The binder covered a mostly helical surface of a UPF0033 domain-containing protein from Gammaproteobacteria. A short loop and the helix after it offered largely hydrophobic side chains, edged by basic ones, and a second helix added polar and charged groups.

Target sequence: MKILDFTSFRCPIPLVQTKLFVKNAKMGTRCQILLSDPGSIQDVPQILKKMGHLVEIQTNGAESPVVLNVEIYGLRNN

Starting nanobody (VHH): QVQLVESGGGLVQPGGSLRLSCAASGSISDFLRIGWYRQAPGEQRESVASMHLSGYTEYADSVKGRFTISRDNAKNTVALQMNSLKPEDTAVYYCHAWDFPDDELYDYWGQGTQVTVSS

The predicted pose of the binder on its target:
């Protein structure tokens, strides 16, 4: 599983890098995205969900960094 | 390719208000981030207010509660409403935006507009 650690970046870099990664990823690809920037924490999950990807915020340690579990075009129900 | 043009600067008394406007040649709804920076003589340029793609806004601590960033889609502009102005707010104010057309990251700066707060 790919880990995309953006904890040292601020907006717009985490969003840009996320968009580039998902553009080239195959359906069903899974990754974790790590975020610390408040703007990116708001932007990245929203845009991923809008694009149709499955996004789950890992609730363990609900403080920074925020960890997103992402599946490219993932569906929970078959 | 995107041009940003600021307007609305001027001379105002302490406690007064000004509304800055930033007009863009491209659609402002597509920017990843757009906002305002300012620079006083002899100081570094500092972020004042920004609006993110998601609608999230950020403000410098020194302007919170006094300044409000907003978007006017009809005019394709981003505005900075500046209330309760202080002499410390005197600076050149710049519009700045990040855009990501065709998977290429660009940033753009306006030419700046002078704001002077003086008796």

All structures and binding effects described here were computed, and none was tested by experiment. Residues are numbered sequentially along each chain, not by an antibody scheme. Each trial made replacements in the best binder so far, the incumbent, and was judged against it.

## Trial 1

Arginine 33 to alanine in CDR1 was paired with tyrosine 56 to alanine in CDR2. Arg33 had rested on target Cys11, and Tyr56 on target Pro38, Gly39 and Gln42. Predicted binding was reduced, and the variant could not be placed reliably on the target. Both truncations probably cost contact surface, though their effects could not be separated.

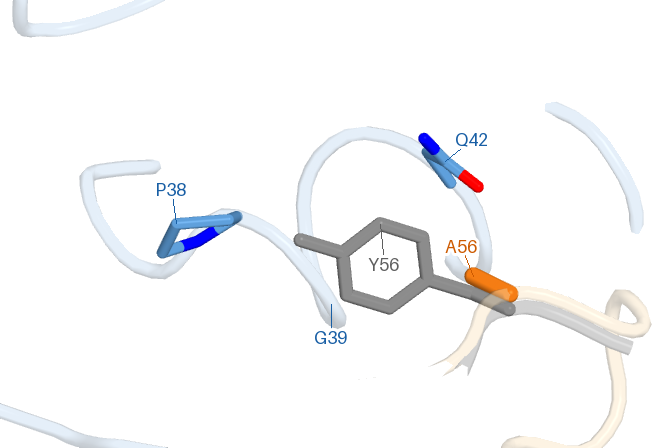
Tyrosine 56 to alanine beside target Pro38, Gly39 and Gln42, with the old side chain gray, the new one orange and target residues blue. Here and below, any dashes link polar atoms that lie close in one sampled model; some don't hold up in repeat predictions, and the text doesn't count them.

## Trial 2

Phenylalanine 31 to leucine changed a CDR1 residue that had no consistent contact with the target. Predicted binding was essentially unchanged, so the starting design remained the incumbent. Leu31 found no lasting contact either, which likely explained the tolerance.

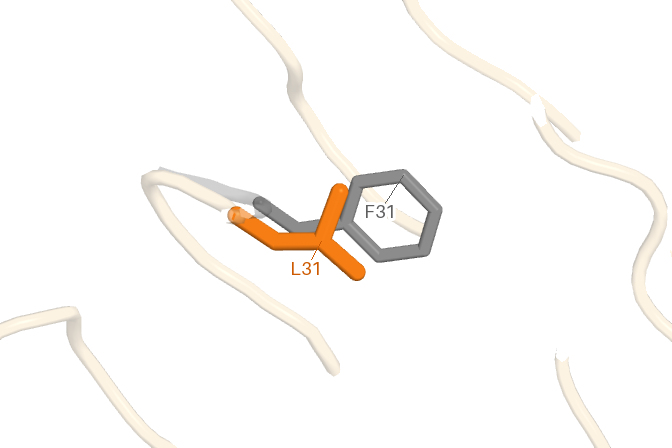
Phenylalanine 31 to leucine, with no target residue near enough to draw.

## Trial 3

Serine 54 to glycine came with tyrosine 56 to glutamine. Ser54 had hydrogen-bonded to target Asp43, including a backbone bond, and Tyr56 had covered target Pro38, Gly39 and Gln42. The variant was expected to be a much weaker binder. Its position was uncertain, plausibly because CDR2 had lost both a hydroxyl suited to a carboxylate and a ring suited to lying on the helix.

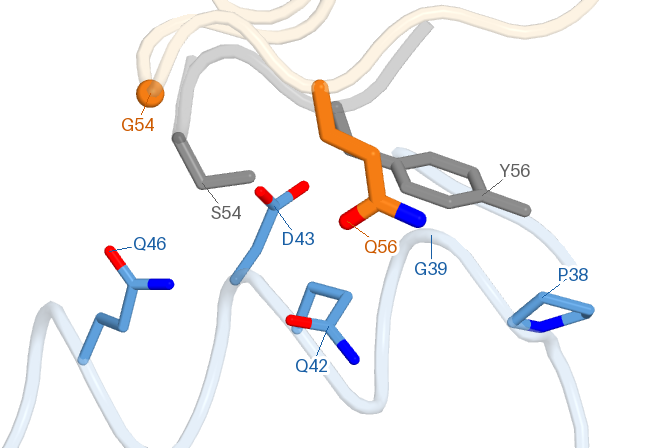
Serine 54 to glycine and tyrosine 56 to glutamine, overlaid on the incumbent's pose, with target Pro38, Gly39, Gln42, Asp43 and Gln46.

## Trial 4

The replacements were leucine 32 to isoleucine, histidine 52 to phenylalanine and tyrosine 56 to arginine. On the target, the old residues had touched Pro12, Cys11 and the patch around Gly39, respectively. The combination came out far behind in the prediction, with no well-defined complex. A flexible, charged arginine may have covered that patch poorly, but the other changes could also have been responsible.

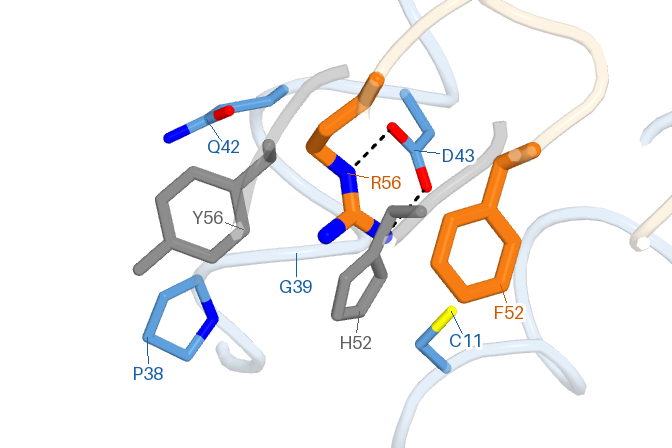
Tyrosine 56 to arginine and histidine 52 to phenylalanine near target Cys11, Pro38, Gly39, Gln42 and Asp43.

## Trial 5

Phenylalanine 100 to leucine was tried alone. This CDR3 ring had lain against target Val16, Lys19 and Leu20. The replacement was expected to hurt, and it left the binder's placement uncertain. Since leucine is also hydrophobic, the ring's size or flat shape seemed to matter on this helix.

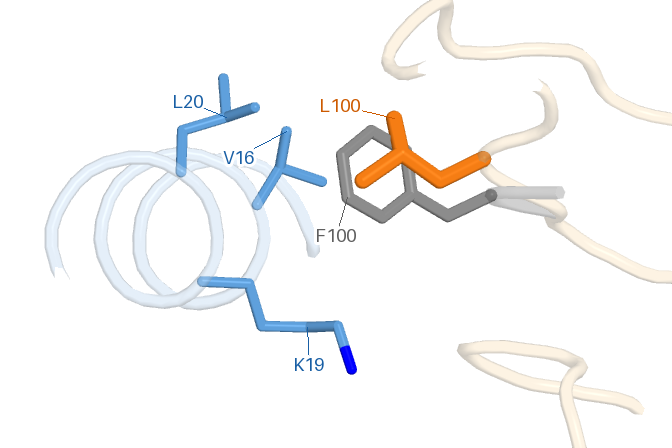
Phenylalanine 100 to leucine with target Val16, Lys19 and Leu20.

## Trial 6

This trial combined leucine 32 to threonine, leucine 53 to methionine and tryptophan 98 to aspartate. Binder Leu32 and Trp98 had both contacted target Pro12, while Leu53 had only grazed target Leu15 and Asp43. The variant underperformed badly in silico and yielded no trustworthy contacts. One possible cause was the arrival of polar and charged groups around a nonpolar proline ring.

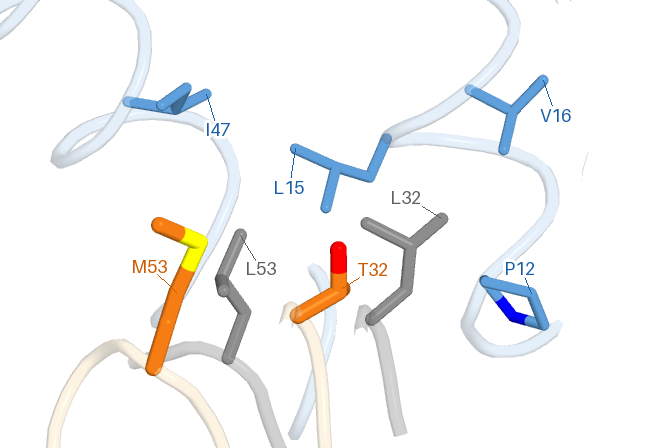
Leucine 32 to threonine and leucine 53 to methionine with target Pro12, Leu15, Val16 and Ile47.

## Trial 7

Tyrosine 56 to threonine accompanied phenylalanine 100 to methionine. The tyrosine had met target Pro38, Gly39 and Gln42, and the phenylalanine target Val16, Lys19 and Leu20. Predicted binding was greatly reduced, and no dependable arrangement emerged. Removing an aromatic ring from each side of the interface probably loosened the hold on both helices.

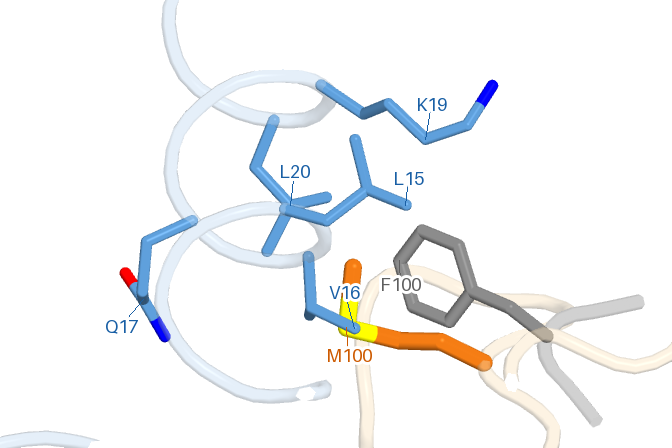
Phenylalanine 100 to methionine, overlaid on the incumbent's pose, with target Leu15, Val16, Gln17, Lys19 and Leu20.

## Trial 8

In CDR1, leucine 32 to valine was paired with arginine 33 to lysine. Leu32 had touched target Pro12, and Arg33 target Cys11. The pair came out ahead in the prediction and was carried forward in a new incumbent. Val32 kept the Pro12 contact and added target Leu15, while Lys33 stayed on Cys11. The compact valine may have fitted this hydrophobic spot better, although neither replacement was tested alone.

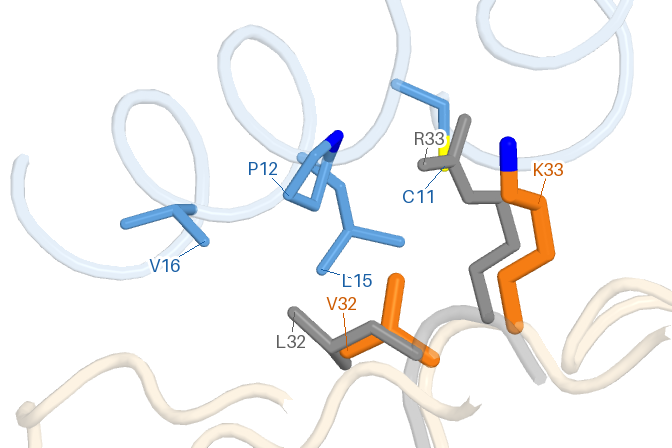
Leucine 32 to valine and arginine 33 to lysine with target Cys11, Pro12, Leu15 and Val16.

## Trial 9

Histidine 52 to leucine, tyrosine 56 to histidine and aspartate 103 to glutamine came together. In the incumbent, His52 had touched target Cys11 and Gly39 and hydrogen-bonded to Asp43. Binder Tyr56 had covered its usual patch, and Asp103 had contacted target Leu20 and formed a salt bridge with Lys23. The set was expected to hurt severely. The new contacts could not be resolved, but leucine could not have kept the hydrogen bond, nor glutamine the charge pair.

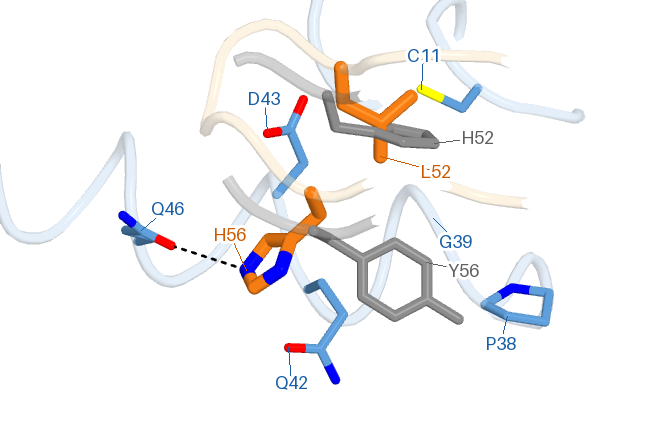
Histidine 52 to leucine and tyrosine 56 to histidine with target Cys11, Pro38, Gly39, Gln42, Asp43 and Gln46.

## Trial 10

The replacements were lysine 33 to tyrosine, histidine 52 to serine and serine 54 to asparagine. Lys33 and His52 had contacted target Cys11, and both His52 and Ser54 had hydrogen-bonded to target Asp43. The variant underperformed in silico.

Tyr33 lay on target Cys11 and Pro12, Ser52 bonded to target Asp43, and Asn54 bonded to target Asp43 and Gln46. Binder Leu53 gained a backbone hydrogen bond to Asp43 and binder Glu58 paired with target Arg10, while binder Leu105 left Pro12. With so many apparent gains, the contacts did not explain the result.

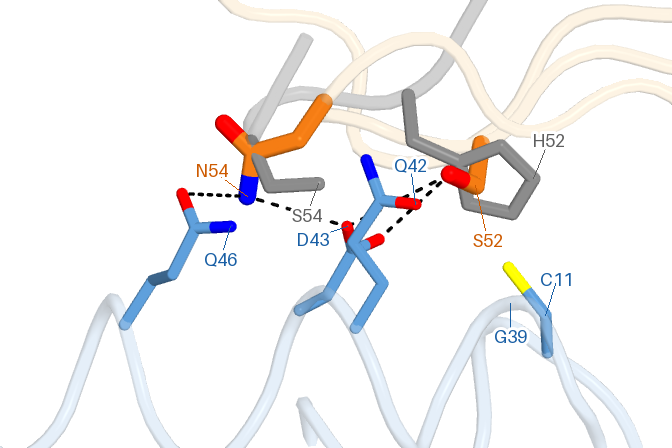
Serine 54 to asparagine and histidine 52 to serine with target Cys11, Gly39, Gln42, Asp43 and Gln46.

## Trial 11

Lysine 33 to glycine joined histidine 52 to tyrosine and tryptophan 98 to tyrosine. Lys33 had touched target Cys11, His52 target Cys11, Gly39 and Asp43, and Trp98 target Pro12. The result was expected to be a far weaker binder, and its orientation was unclear. Every change faced the same target loop, whose packing may not have survived so much reshaping.

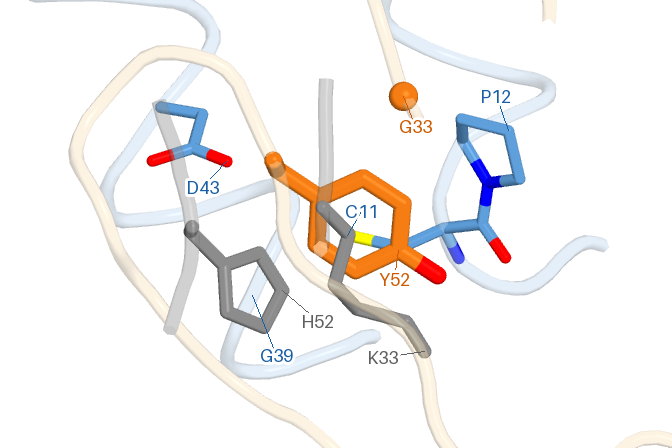
Histidine 52 to tyrosine and lysine 33 to glycine with target Cys11, Pro12, Gly39 and Asp43.

## Trial 12

This trial combined lysine 33 to leucine, leucine 53 to methionine and leucine 105 to glycine. Lys33 had rested on target Cys11, Leu53 had brushed target Asp43 and Ile47, and Leu105 had contacted target Pro12 and Val16. Predicted binding was sharply reduced, with no reliable complex to inspect. Glycine removed a hydrophobic side chain and may have loosened CDR3, though its share was not isolated.

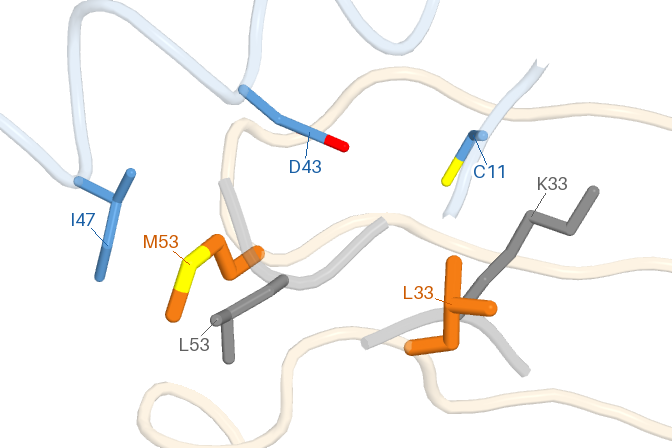
Leucine 53 to methionine and lysine 33 to leucine with target Cys11, Asp43 and Ile47.

## Trial 13

Leucine 53 to phenylalanine was the only replacement. The leucine had made just glancing contact with target Asp43 and Ile47. The variant outperformed the incumbent in silico and took its place. Phe53 settled against target Leu15, Asp43 and Ile47, although binder Val32 lost its contact with target Pro12. The ring probably filled hydrophobic space between the helices that leucine had left open.

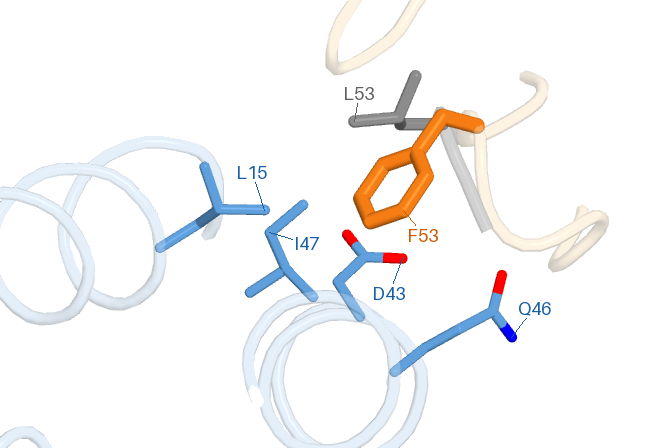
Leucine 53 to phenylalanine with target Leu15, Asp43, Gln46 and Ile47.

## Trial 14

Tryptophan 98 to glutamate changed a CDR3 residue that had leaned on target Pro12. In the prediction, this variant came out far behind. Glu98 scarcely reached the proline, and binder Lys33 lost contact with target Cys11. In this incumbent, the indole apparently gave the target loop cover that no other residue made up for.

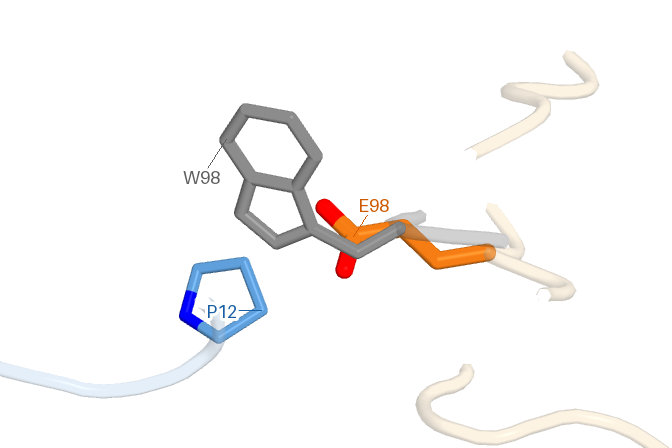
Tryptophan 98 to glutamate beside target Pro12.

## Trial 15

Phenylalanine 53 to glutamate came with aspartate 103 to tryptophan and leucine 105 to methionine. Phe53 had touched target Leu15, Asp43 and Ile47, Asp103 had met target Leu20 and paired with Lys23, and Leu105 had contacted target Pro12 and Val16. These replacements were expected to hurt greatly, and the binding geometry became uncertain. Possible causes included a carboxylate placed among hydrophobic residues near target Asp43, and the loss of the salt bridge.

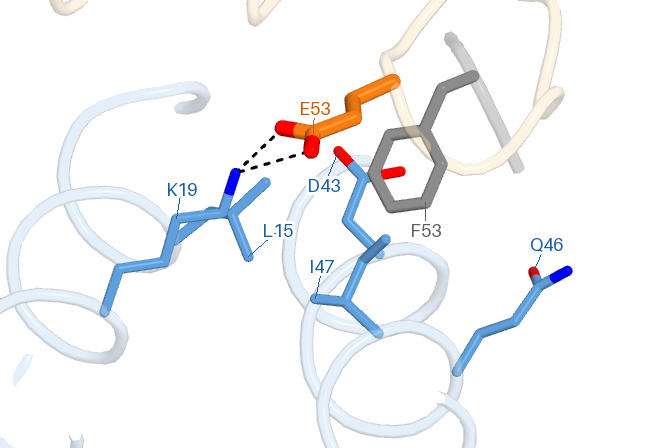
Phenylalanine 53 to glutamate with target Leu15, Lys19, Asp43, Gln46 and Ile47.

## Trial 16

The replacements were histidine 52 to tyrosine, tryptophan 98 to glutamate and glutamate 104 to lysine. His52 had touched target Cys11 and Gly39 and hydrogen-bonded to Asp43. Trp98 had leaned on target Pro12, and Glu104 had no regular partner. Predicted binding was improved, and all three were carried forward.

Tyr52 lay against target Cys11 and Pro12, while Glu98 only skimmed Pro12 and Lys104 made no persistent contact. Binder Asp30 gained a salt bridge with target Lys50, Val32 regained target Pro12, and Phe53 traded target Asp43 for Gln46. Binder Lys33 and Asp103 lost target Cys11 and Leu20, respectively. Tyr52 may have supplied the aromatic cover missing in trial 14, but it had also been part of the setback in trial 11, so the gain could be assigned only to the combination.

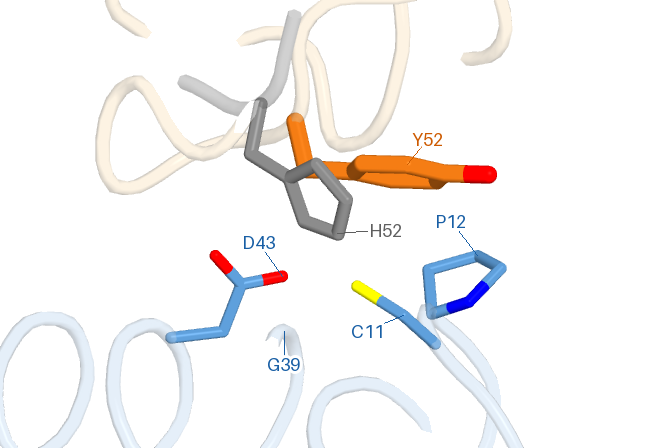
Histidine 52 to tyrosine with target Cys11, Pro12, Gly39 and Asp43.

## Trial 17

Serine 29 to glutamine, phenylalanine 53 to valine and proline 101 to valine were tried together. Ser29 had lightly touched target Lys50, and Pro101 target Lys19, whereas Phe53 had nestled among target Leu15, Gln46, Ile47 and Lys50. The variant underperformed by a wide margin in silico and had no settled position. Valine was probably too short to stand in for the ring, and losing proline may also have reshaped CDR3.

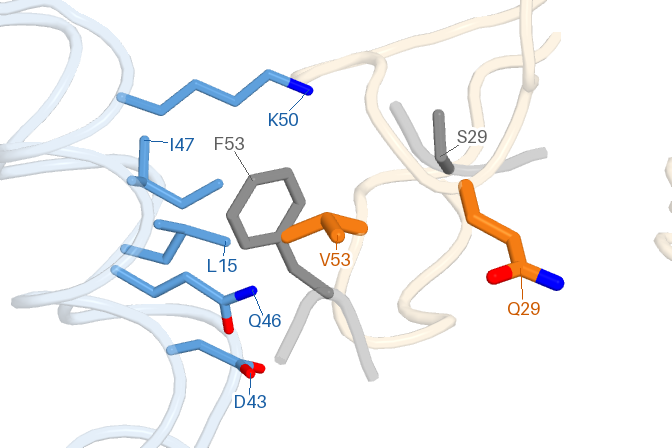
Phenylalanine 53 to valine and serine 29 to glutamine with target Leu15, Asp43, Gln46, Ile47 and Lys50.

## Trial 18

Tyrosine 52 to isoleucine was paired with phenylalanine 53 to tryptophan. Tyr52 had covered target Cys11 and Pro12, and Phe53 target Leu15, Gln46, Ile47 and Lys50. This design was expected to be a much weaker binder, and its contacts could not be assigned with confidence. Isoleucine may have uncovered the loop, or tryptophan may have crowded the space between the helices.

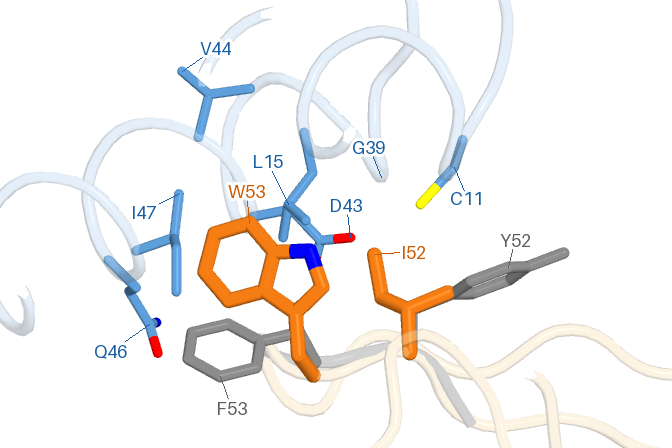
Phenylalanine 53 to tryptophan and tyrosine 52 to isoleucine, overlaid on the incumbent's pose, with target Cys11, Leu15, Gly39, Asp43, Val44, Gln46 and Ile47.

## The final design and what the predictions favored

The best design was that of trial 16, which had a confidently modeled interface and was expected to be a far stronger binder than the start. Its replacements were Val32, Lys33, Tyr52, Phe53, Glu98 and Lys104.

Final sequence: QVQLVESGGGLVQPGGSLRLSCAASGSISDFVKIGWYRQAPGEQRESVASMYFSGYTEYADSVKGRFTISRDNAKNTVALQMNSLKPEDTAVYYCHAEDFPDDKLYDYWGQGTQVTVSS

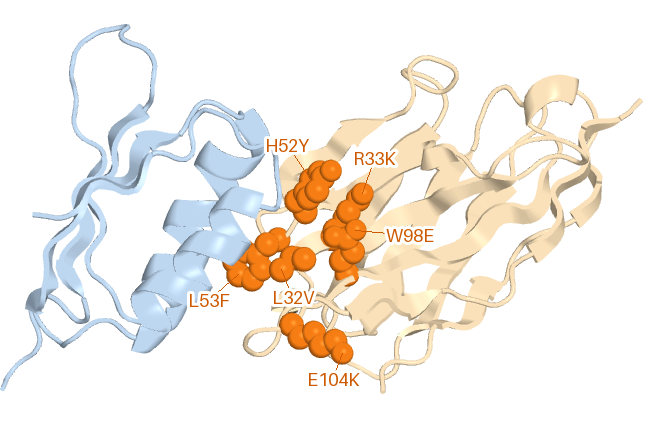
The final complex, with the target pale blue, the binder pale orange and side chains differing from the start shown as orange spheres.

The predictions favored aromatic side chains across this surface. The clearest evidence came from single replacements: phenylalanine beat leucine both at binder position 53, against target Leu15 and Ile47, and at position 100, against target Val16, Lys19 and Leu20. Binder Tyr56 covered target Pro38, Gly39 and Gln42, and every variant lacking it fell behind, though each carried other changes. The target loop at Cys11 and Pro12 appeared to want a large ring, from binder Trp98 or Tyr52, with a compact hydrophobic residue such as Val32 alongside.

Around these rings, the favored design matched the target's polar groups. Binder Ser54 hydrogen-bonded to target Asp43, and binder Asp30, Glu58 and Asp102 formed salt bridges with target Lys50, Arg10 and Lys23, respectively. Extra polar contacts did not guarantee better predicted binding.

The predictions argued against shrinking Phe100 or removing Trp98 without other cover for target Pro12. Less directly, they disfavored replacing Tyr56, putting glycine at contact positions, and giving position 53 a charged, short or oversized side chain.